Minibinder mutations against a YciI family protein

A lone arginine stands among acidic side chains at the binding site of this target, a YciI family protein from Micrococcaceae. The binder is an 87-residue helical minibinder. Every structure and change in binding described here is a prediction, not a measurement.

Target sequence: MFVVSITYTSPGELVASHRPAHVEWLKAAFARGSLDLAGSKSTKDRGLLLTTHSDRESLEAELDQDPYRIHNVATHTITEFDATMTSRRWPRPDSVQ

Starting binder sequence: SLAGMSIDELLARMQSKVAELERLANSSDPKEREAGYLTAPEINKIRAEIRQKRLAQGLSPERKAAIRQQLKAAEELVQRQIALLRQ

Computed backbone of the complex, before any changes:
Amino acid sequence: MFVVSITYTSPGELVASHRPAHVEWLKAAFARGSLDLAGSKSTKDRGLLLTTHSDRESLEAELDQDPYRIHNVATHTITEFDATMTSRRWPRPDSVQ
Amino acid sequence: SLAGMSIDELLARMQSKVAELERLANSSDPKEREAGYLTAPEINKIRAEIRQKRLAQGLSPERKAAIRQQLKAAEELVQRQIALLRQ
């Protein structure tokens, strides 16, 4: 699994101006199954994405299309981890039963 | 269109646009600085296309690494110039 940290690198007004396009990109990625969860930090200074993407290189190519990256208002940091334990309430990946 | 260009053609265009951004971003003319600012999304789209082609083509590990370094250098330069323009 991958956790992607979205760090905003621009004033909030400028980031907000690109949010509609970012949300459309998120919706498309959810529809493809490329992303599983998106949210913001409680302090609202960062975004977080969670994905079971097949590999880092394919994930990097997906993130290149994020309007936040295209317009230089955010950066992405990718952290890979193995999901060895989960709650039964956690949405199951399709390939893990 | 970018989709019809080879990786080498895209790399050359990327380098040309990066040089243009650097020149415009450091201009004393506000109109040139604004034009430089608008160049950055184009550079990022070229970088994205190069990464897609790098992923899709069966390139040697050496060639993939060289492309990755060129993309990283361009991204860092764009970030620096955009930060300067937003001051």

At the start, the binder's second and third helices face a helical stretch of the target bearing E57, E60, D64, R69, I70 and H71, along with loop residues S10 and N72. Each mutant is built on and compared with the reference, the best binder so far, which is initially the starting sequence. Residues belong to the binder unless marked as the target's.

1. What does R86E do in helix 3? Result: It is predicted to impair binding. R86 hydrogen-bonds to target S10 and to the backbone of target H71 and N72, whereas glutamate only grazes target T9 and S10. Backbone carbonyls need a hydrogen-bond donor, a role that glutamate probably cannot fill.

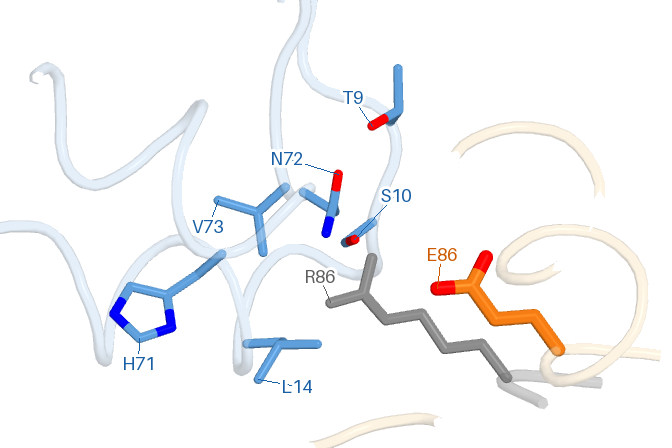
R86E near target T9, S10, H71 and N72, with the old side chain gray, the new one orange and target residues blue. In every panel, a dashed line is a polar contact in that particular model; some don't hold up in repeat predictions, and the text doesn't count them.

2. How does P41A+Q52R+R54M fare in helix 2? Result: Binding is predicted to stay about the same, so the reference stands. Position 41 shifts its packing from target H71 to I70, R52 brushes target Q65, and M54 gives up the salt bridge to target E57. A new hydrogen bond from Q79 to target N72 may help offset that loss.

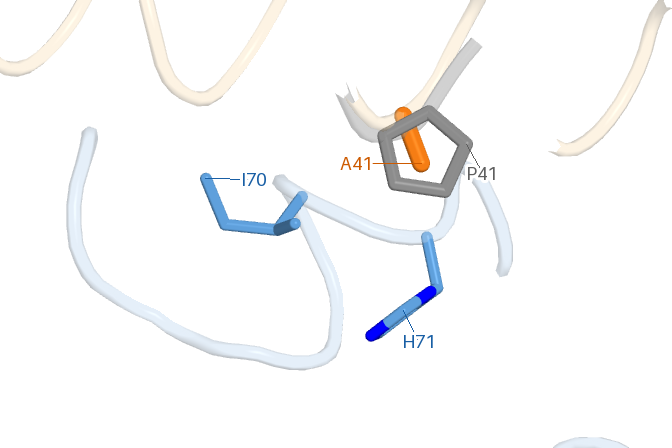
P41A beside target I70 and H71.

3. What follows from R86S? Result: This mutation is expected to hurt binding. Serine keeps none of arginine's hydrogen bonds to the target. Since a neutral replacement also falls short, the problem at position 86 seems to be the loss of a long donor side chain rather than negative charge alone.

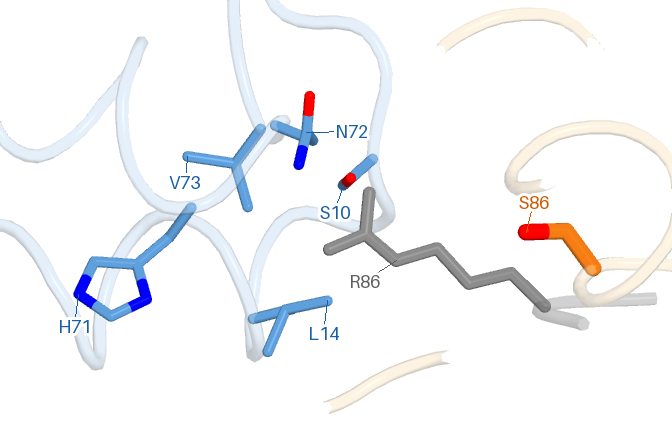
R86S with target S10, H71 and N72.

4. What is the effect of A48T+V78S+R86F? Result: The combination is predicted to diminish binding greatly. In the reference, A48 rests against target D64, V78 skims target N72, and R86 supplies hydrogen bonds that phenylalanine cannot. The mutant cannot be placed reliably on the target, and the blame cannot be assigned to one mutation.

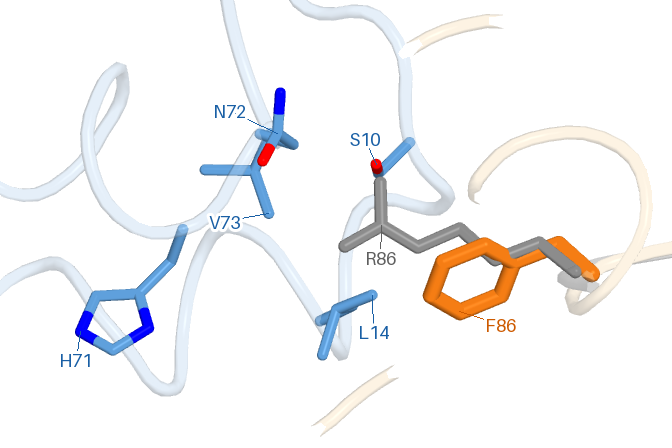
R86F laid onto the reference pose, near target S10, H71 and N72.

5. How does R51Y+Q52K+R54I compare with the reference? Result: It is predicted to impair binding. R51 lies against target E60, A61 and D64 and forms salt bridges with both acids, while tyrosine retains only the packing on target D64. I54 drops the bridge to target E57, and K52 hardly reaches target Q65. Poorer charge pairing is the likely cost.

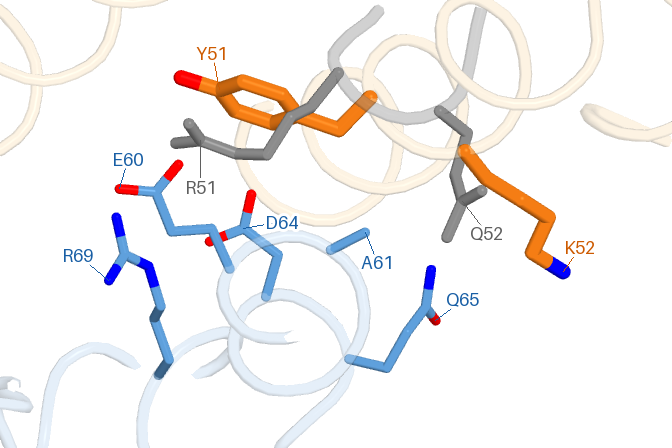
R51Y+Q52K with target E60, A61, D64 and Q65.

6. What does R51Y do alone? Result: By itself it is expected to hurt binding severely, and no dependable bound arrangement emerges. This isolates R51 as important, probably because a neutral ring cannot replace its salt bridges to target E60 and D64. The contacts do not explain why the same mutation costs less in mutant 5.

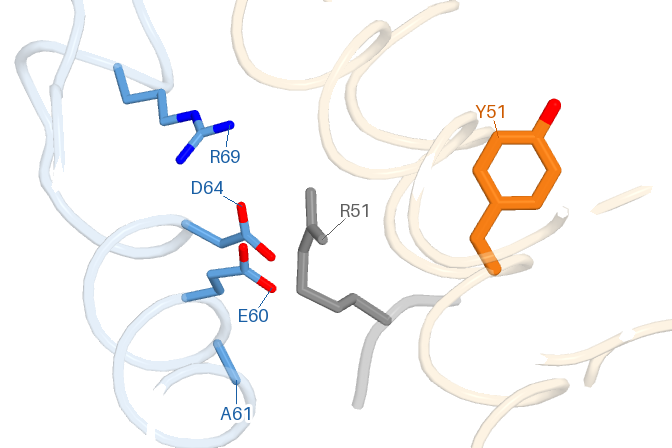
R51Y laid onto the reference pose, facing target E60, A61, D64 and R69.

7. What happens with E75R+L85V in helix 3? Result: The pair is predicted to diminish binding. E75 forms a salt bridge with target R69, and R75 puts a positive charge beside it instead. Position 85 has no lasting target contact in either form, so the charge reversal is the likelier cause.

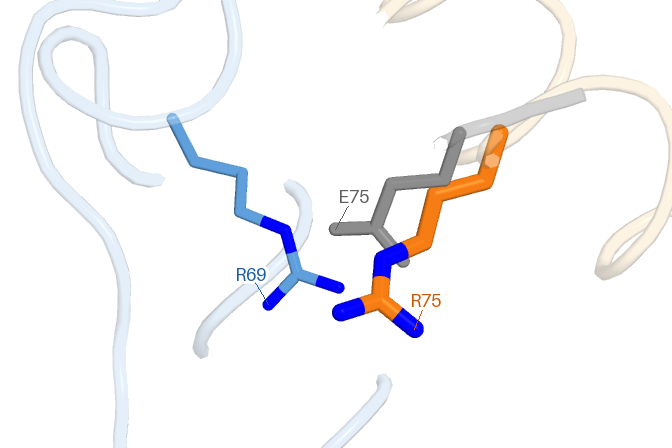
E75R next to target R69.

8. Where does R51H+Q52Y leave the binder? Result: These mutations are predicted to impair binding sharply, and the mutant's position on the target is uncertain. Q52 has only a glancing contact with target A61 to lose. Histidine, shorter than arginine and mostly neutral, probably cannot maintain the salt bridges of R51, although Y52 may contribute to the loss.

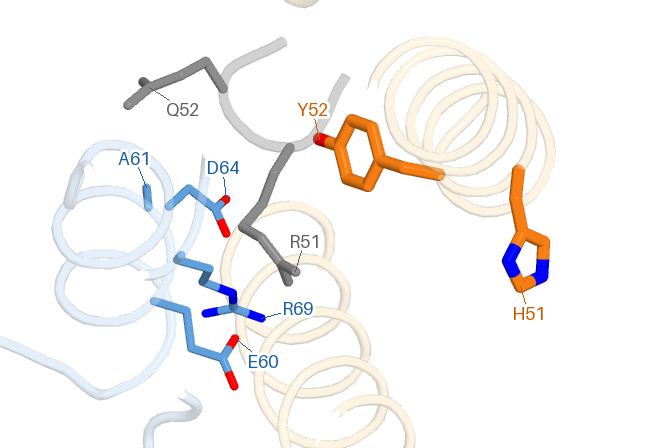
R51H+Q52Y laid onto the reference pose, near target E60, A61 and D64.

9. What comes of K64L+E75T? Result: Together they are expected to hurt binding badly, with no trustworthy model of the complex. K64 has no stable target contact, while threonine removes the charge that pairs with target R69. That fits mutant 7, but the contacts do not account for the larger loss here.

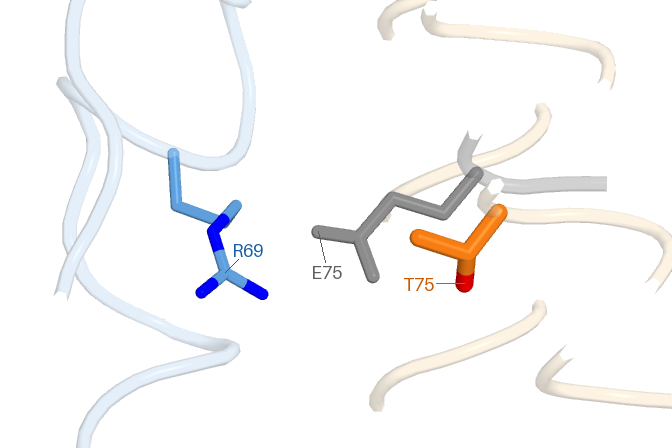
E75T with target R69.

10. How does the binder respond to A48I+K64Q+R68Q? Result: The set is predicted to diminish binding, and the binder sits differently on the target. Position 48 loses its packing on target D64, position 68 loses its salt bridge to target E60, and position 64 remains out of contact. Isoleucine may be too bulky for alanine's place, though its effect is not isolated.

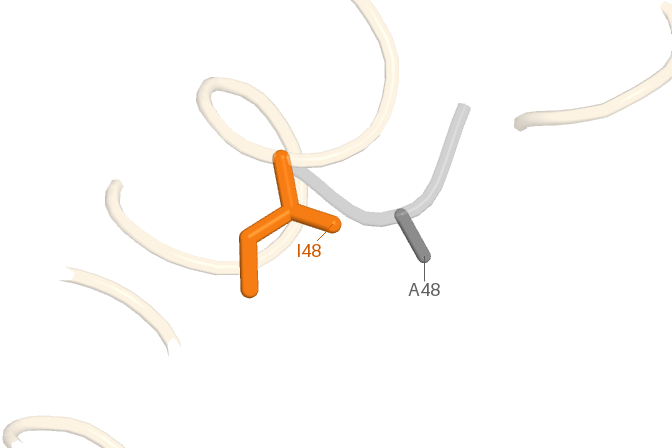
A48I, with the reference binder laid onto the new pose.

11. What does R68M+E75A+Q79H change? Result: It is predicted to impair binding. The salt bridges from R68 to target E60 and from E75 to target R69 both vanish, as does the light touch of Q79 on target N72 and T75. The missing charge pairs are a plausible cause, but their shares cannot be separated.

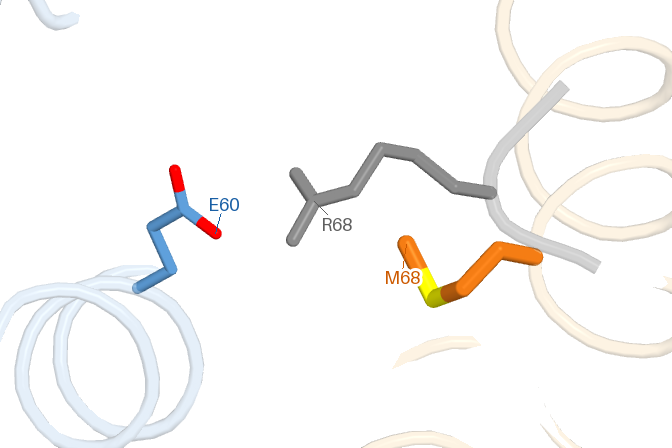
R68M near target E60.

12. How does K45E+Q79T+R86F perform? Result: This mutant is expected to hurt binding a great deal, and its placement is unresolved. In the reference, K45 leans on target I70 and Q79 lies at the fringe of the interface. Phenylalanine again removes the donors of R86, and E45 adds negative charge near an acidic surface; either could matter.

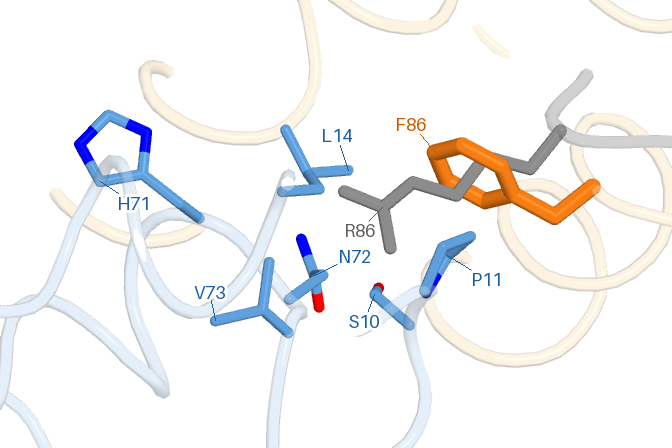
R86F among target S10, P11, L14, H71 and N72.

13. What is the effect of K45R in helix 2? Result: It is predicted to improve binding, and this mutant becomes the reference. Lysine and arginine both pack against target I70, so the contacts offer no clear explanation. Arginine keeps the positive charge, and its broad, flat tip may cover that surface better.

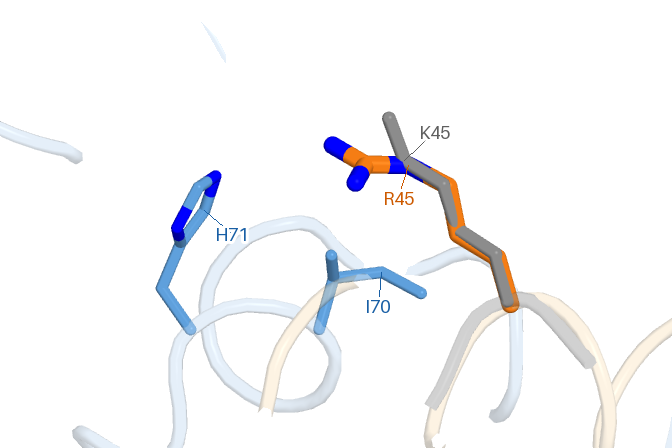
K45R beside target I70 and H71.

14. What follows from G36A+L55M+K64R? Result: The trio is predicted to boost binding and joins K45R in the reference. L55 touches only target E57, whereas flexible M55 extends across target E57, S58 and A61. R64 gains a salt bridge to target E57, and R86 now also packs on target L14. A36, like the glycine before it, makes no persistent contact. The added contacts probably explain the gain, though no mutation earns the credit alone.

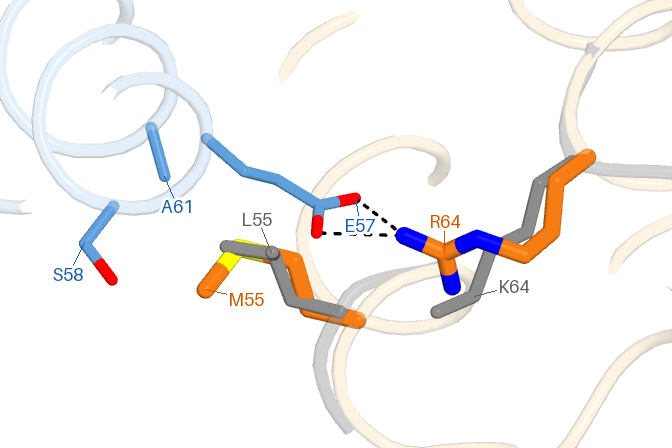
L55M+K64R with target E57, S58 and A61.

15. How does R54M+A74V fare? Result: The pair is expected to help binding, and both mutations are carried forward. M54 loses the salt bridge to target E57, and position 74 has no steady contact before or after, so the contacts leave the gain unexplained. R54 may be dispensable, as mutant 2 suggests, especially now that R64 pairs with the same acid.

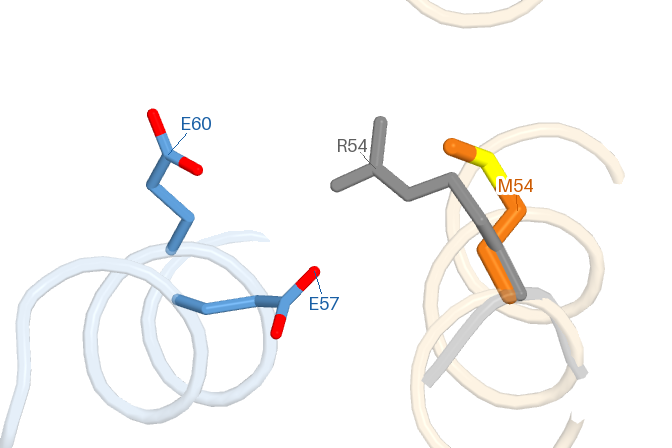
R54M near target E57 and E60.

16. What happens with P41G+R51K+R86N? Result: It is predicted to diminish binding greatly, leaving no credible bound pose. The mutations replace the proline that meets target H71 and shorten two well-connected arginines. Keeping a positive charge at position 51 does not rescue this combination, but lysine is not tested there alone.

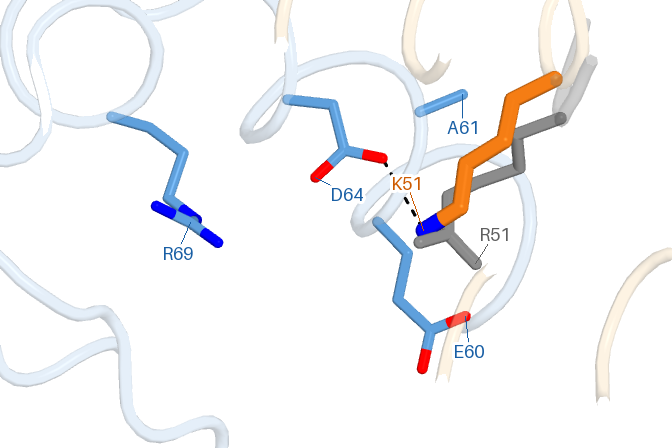
R51K with target E60, A61, D64 and R69.

17. What does the loop mutation Q57A do? Result: It is predicted to leave binding essentially unchanged and is not kept. Neither glutamine nor alanine holds a contact with the target here, which probably explains the tolerance.

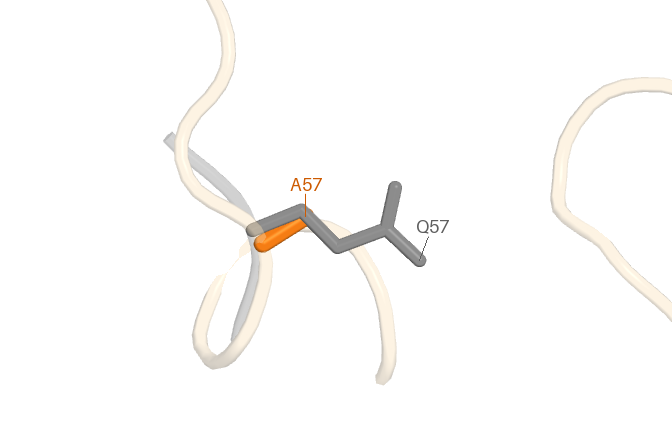
A close-up of Q57A in the binder.

The best design overall is mutant 15, which carries G36A+K45R+R54M+L55M+K64R+A74V. It is predicted to bind far better than the starting binder, and its interface is modelled with confidence.

Final binder sequence: SLAGMSIDELLARMQSKVAELERLANSSDPKEREAAYLTAPEINRIRAEIRQKMMAQGLSPERRAAIRQQLKAVEELVQRQIALLRQ

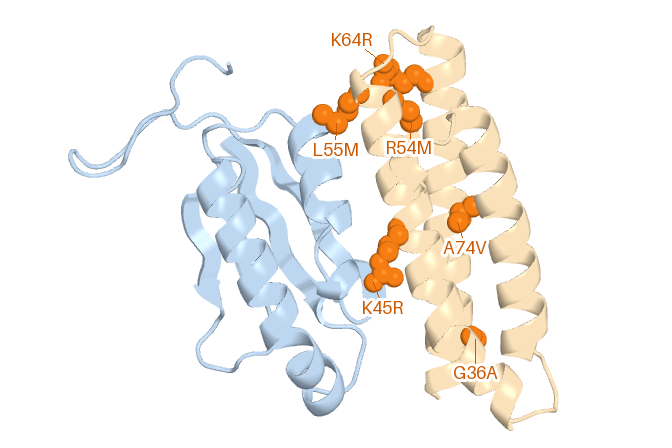
The final complex, with the target pale blue, the binder pale orange and side chains that differ from the start as orange spheres.

The predictions favor a binder that matches this target's charges with long side chains. R51 pairs with target E60 and D64, R68 with target E60, and R64 with target E57, while acidic E75 answers target R69. R86 hydrogen-bonds to target S10 and the backbone of target H71 and N72. Single mutations support arginine at positions 45, 51 and 86; evidence for the other interface positions comes from combinations or contacts alone.

Around those charges, the favored design places R45 on target I70, flexible M55 across target E57, S58 and A61, small A48 against target D64, and P41 on target H71. Polar N44 and Q79 hydrogen-bond to target N72 and nonpolar I82 packs against it, although N44 and I82 are never varied.

The predictions argue against aromatic residues at position 51, short or acidic ones at 86, and, less directly, phenylalanine at 86, branched side chains at 48, or removing the charges at 68 and 75. Not every salt bridge needs preserving, since the best design does without that of R54.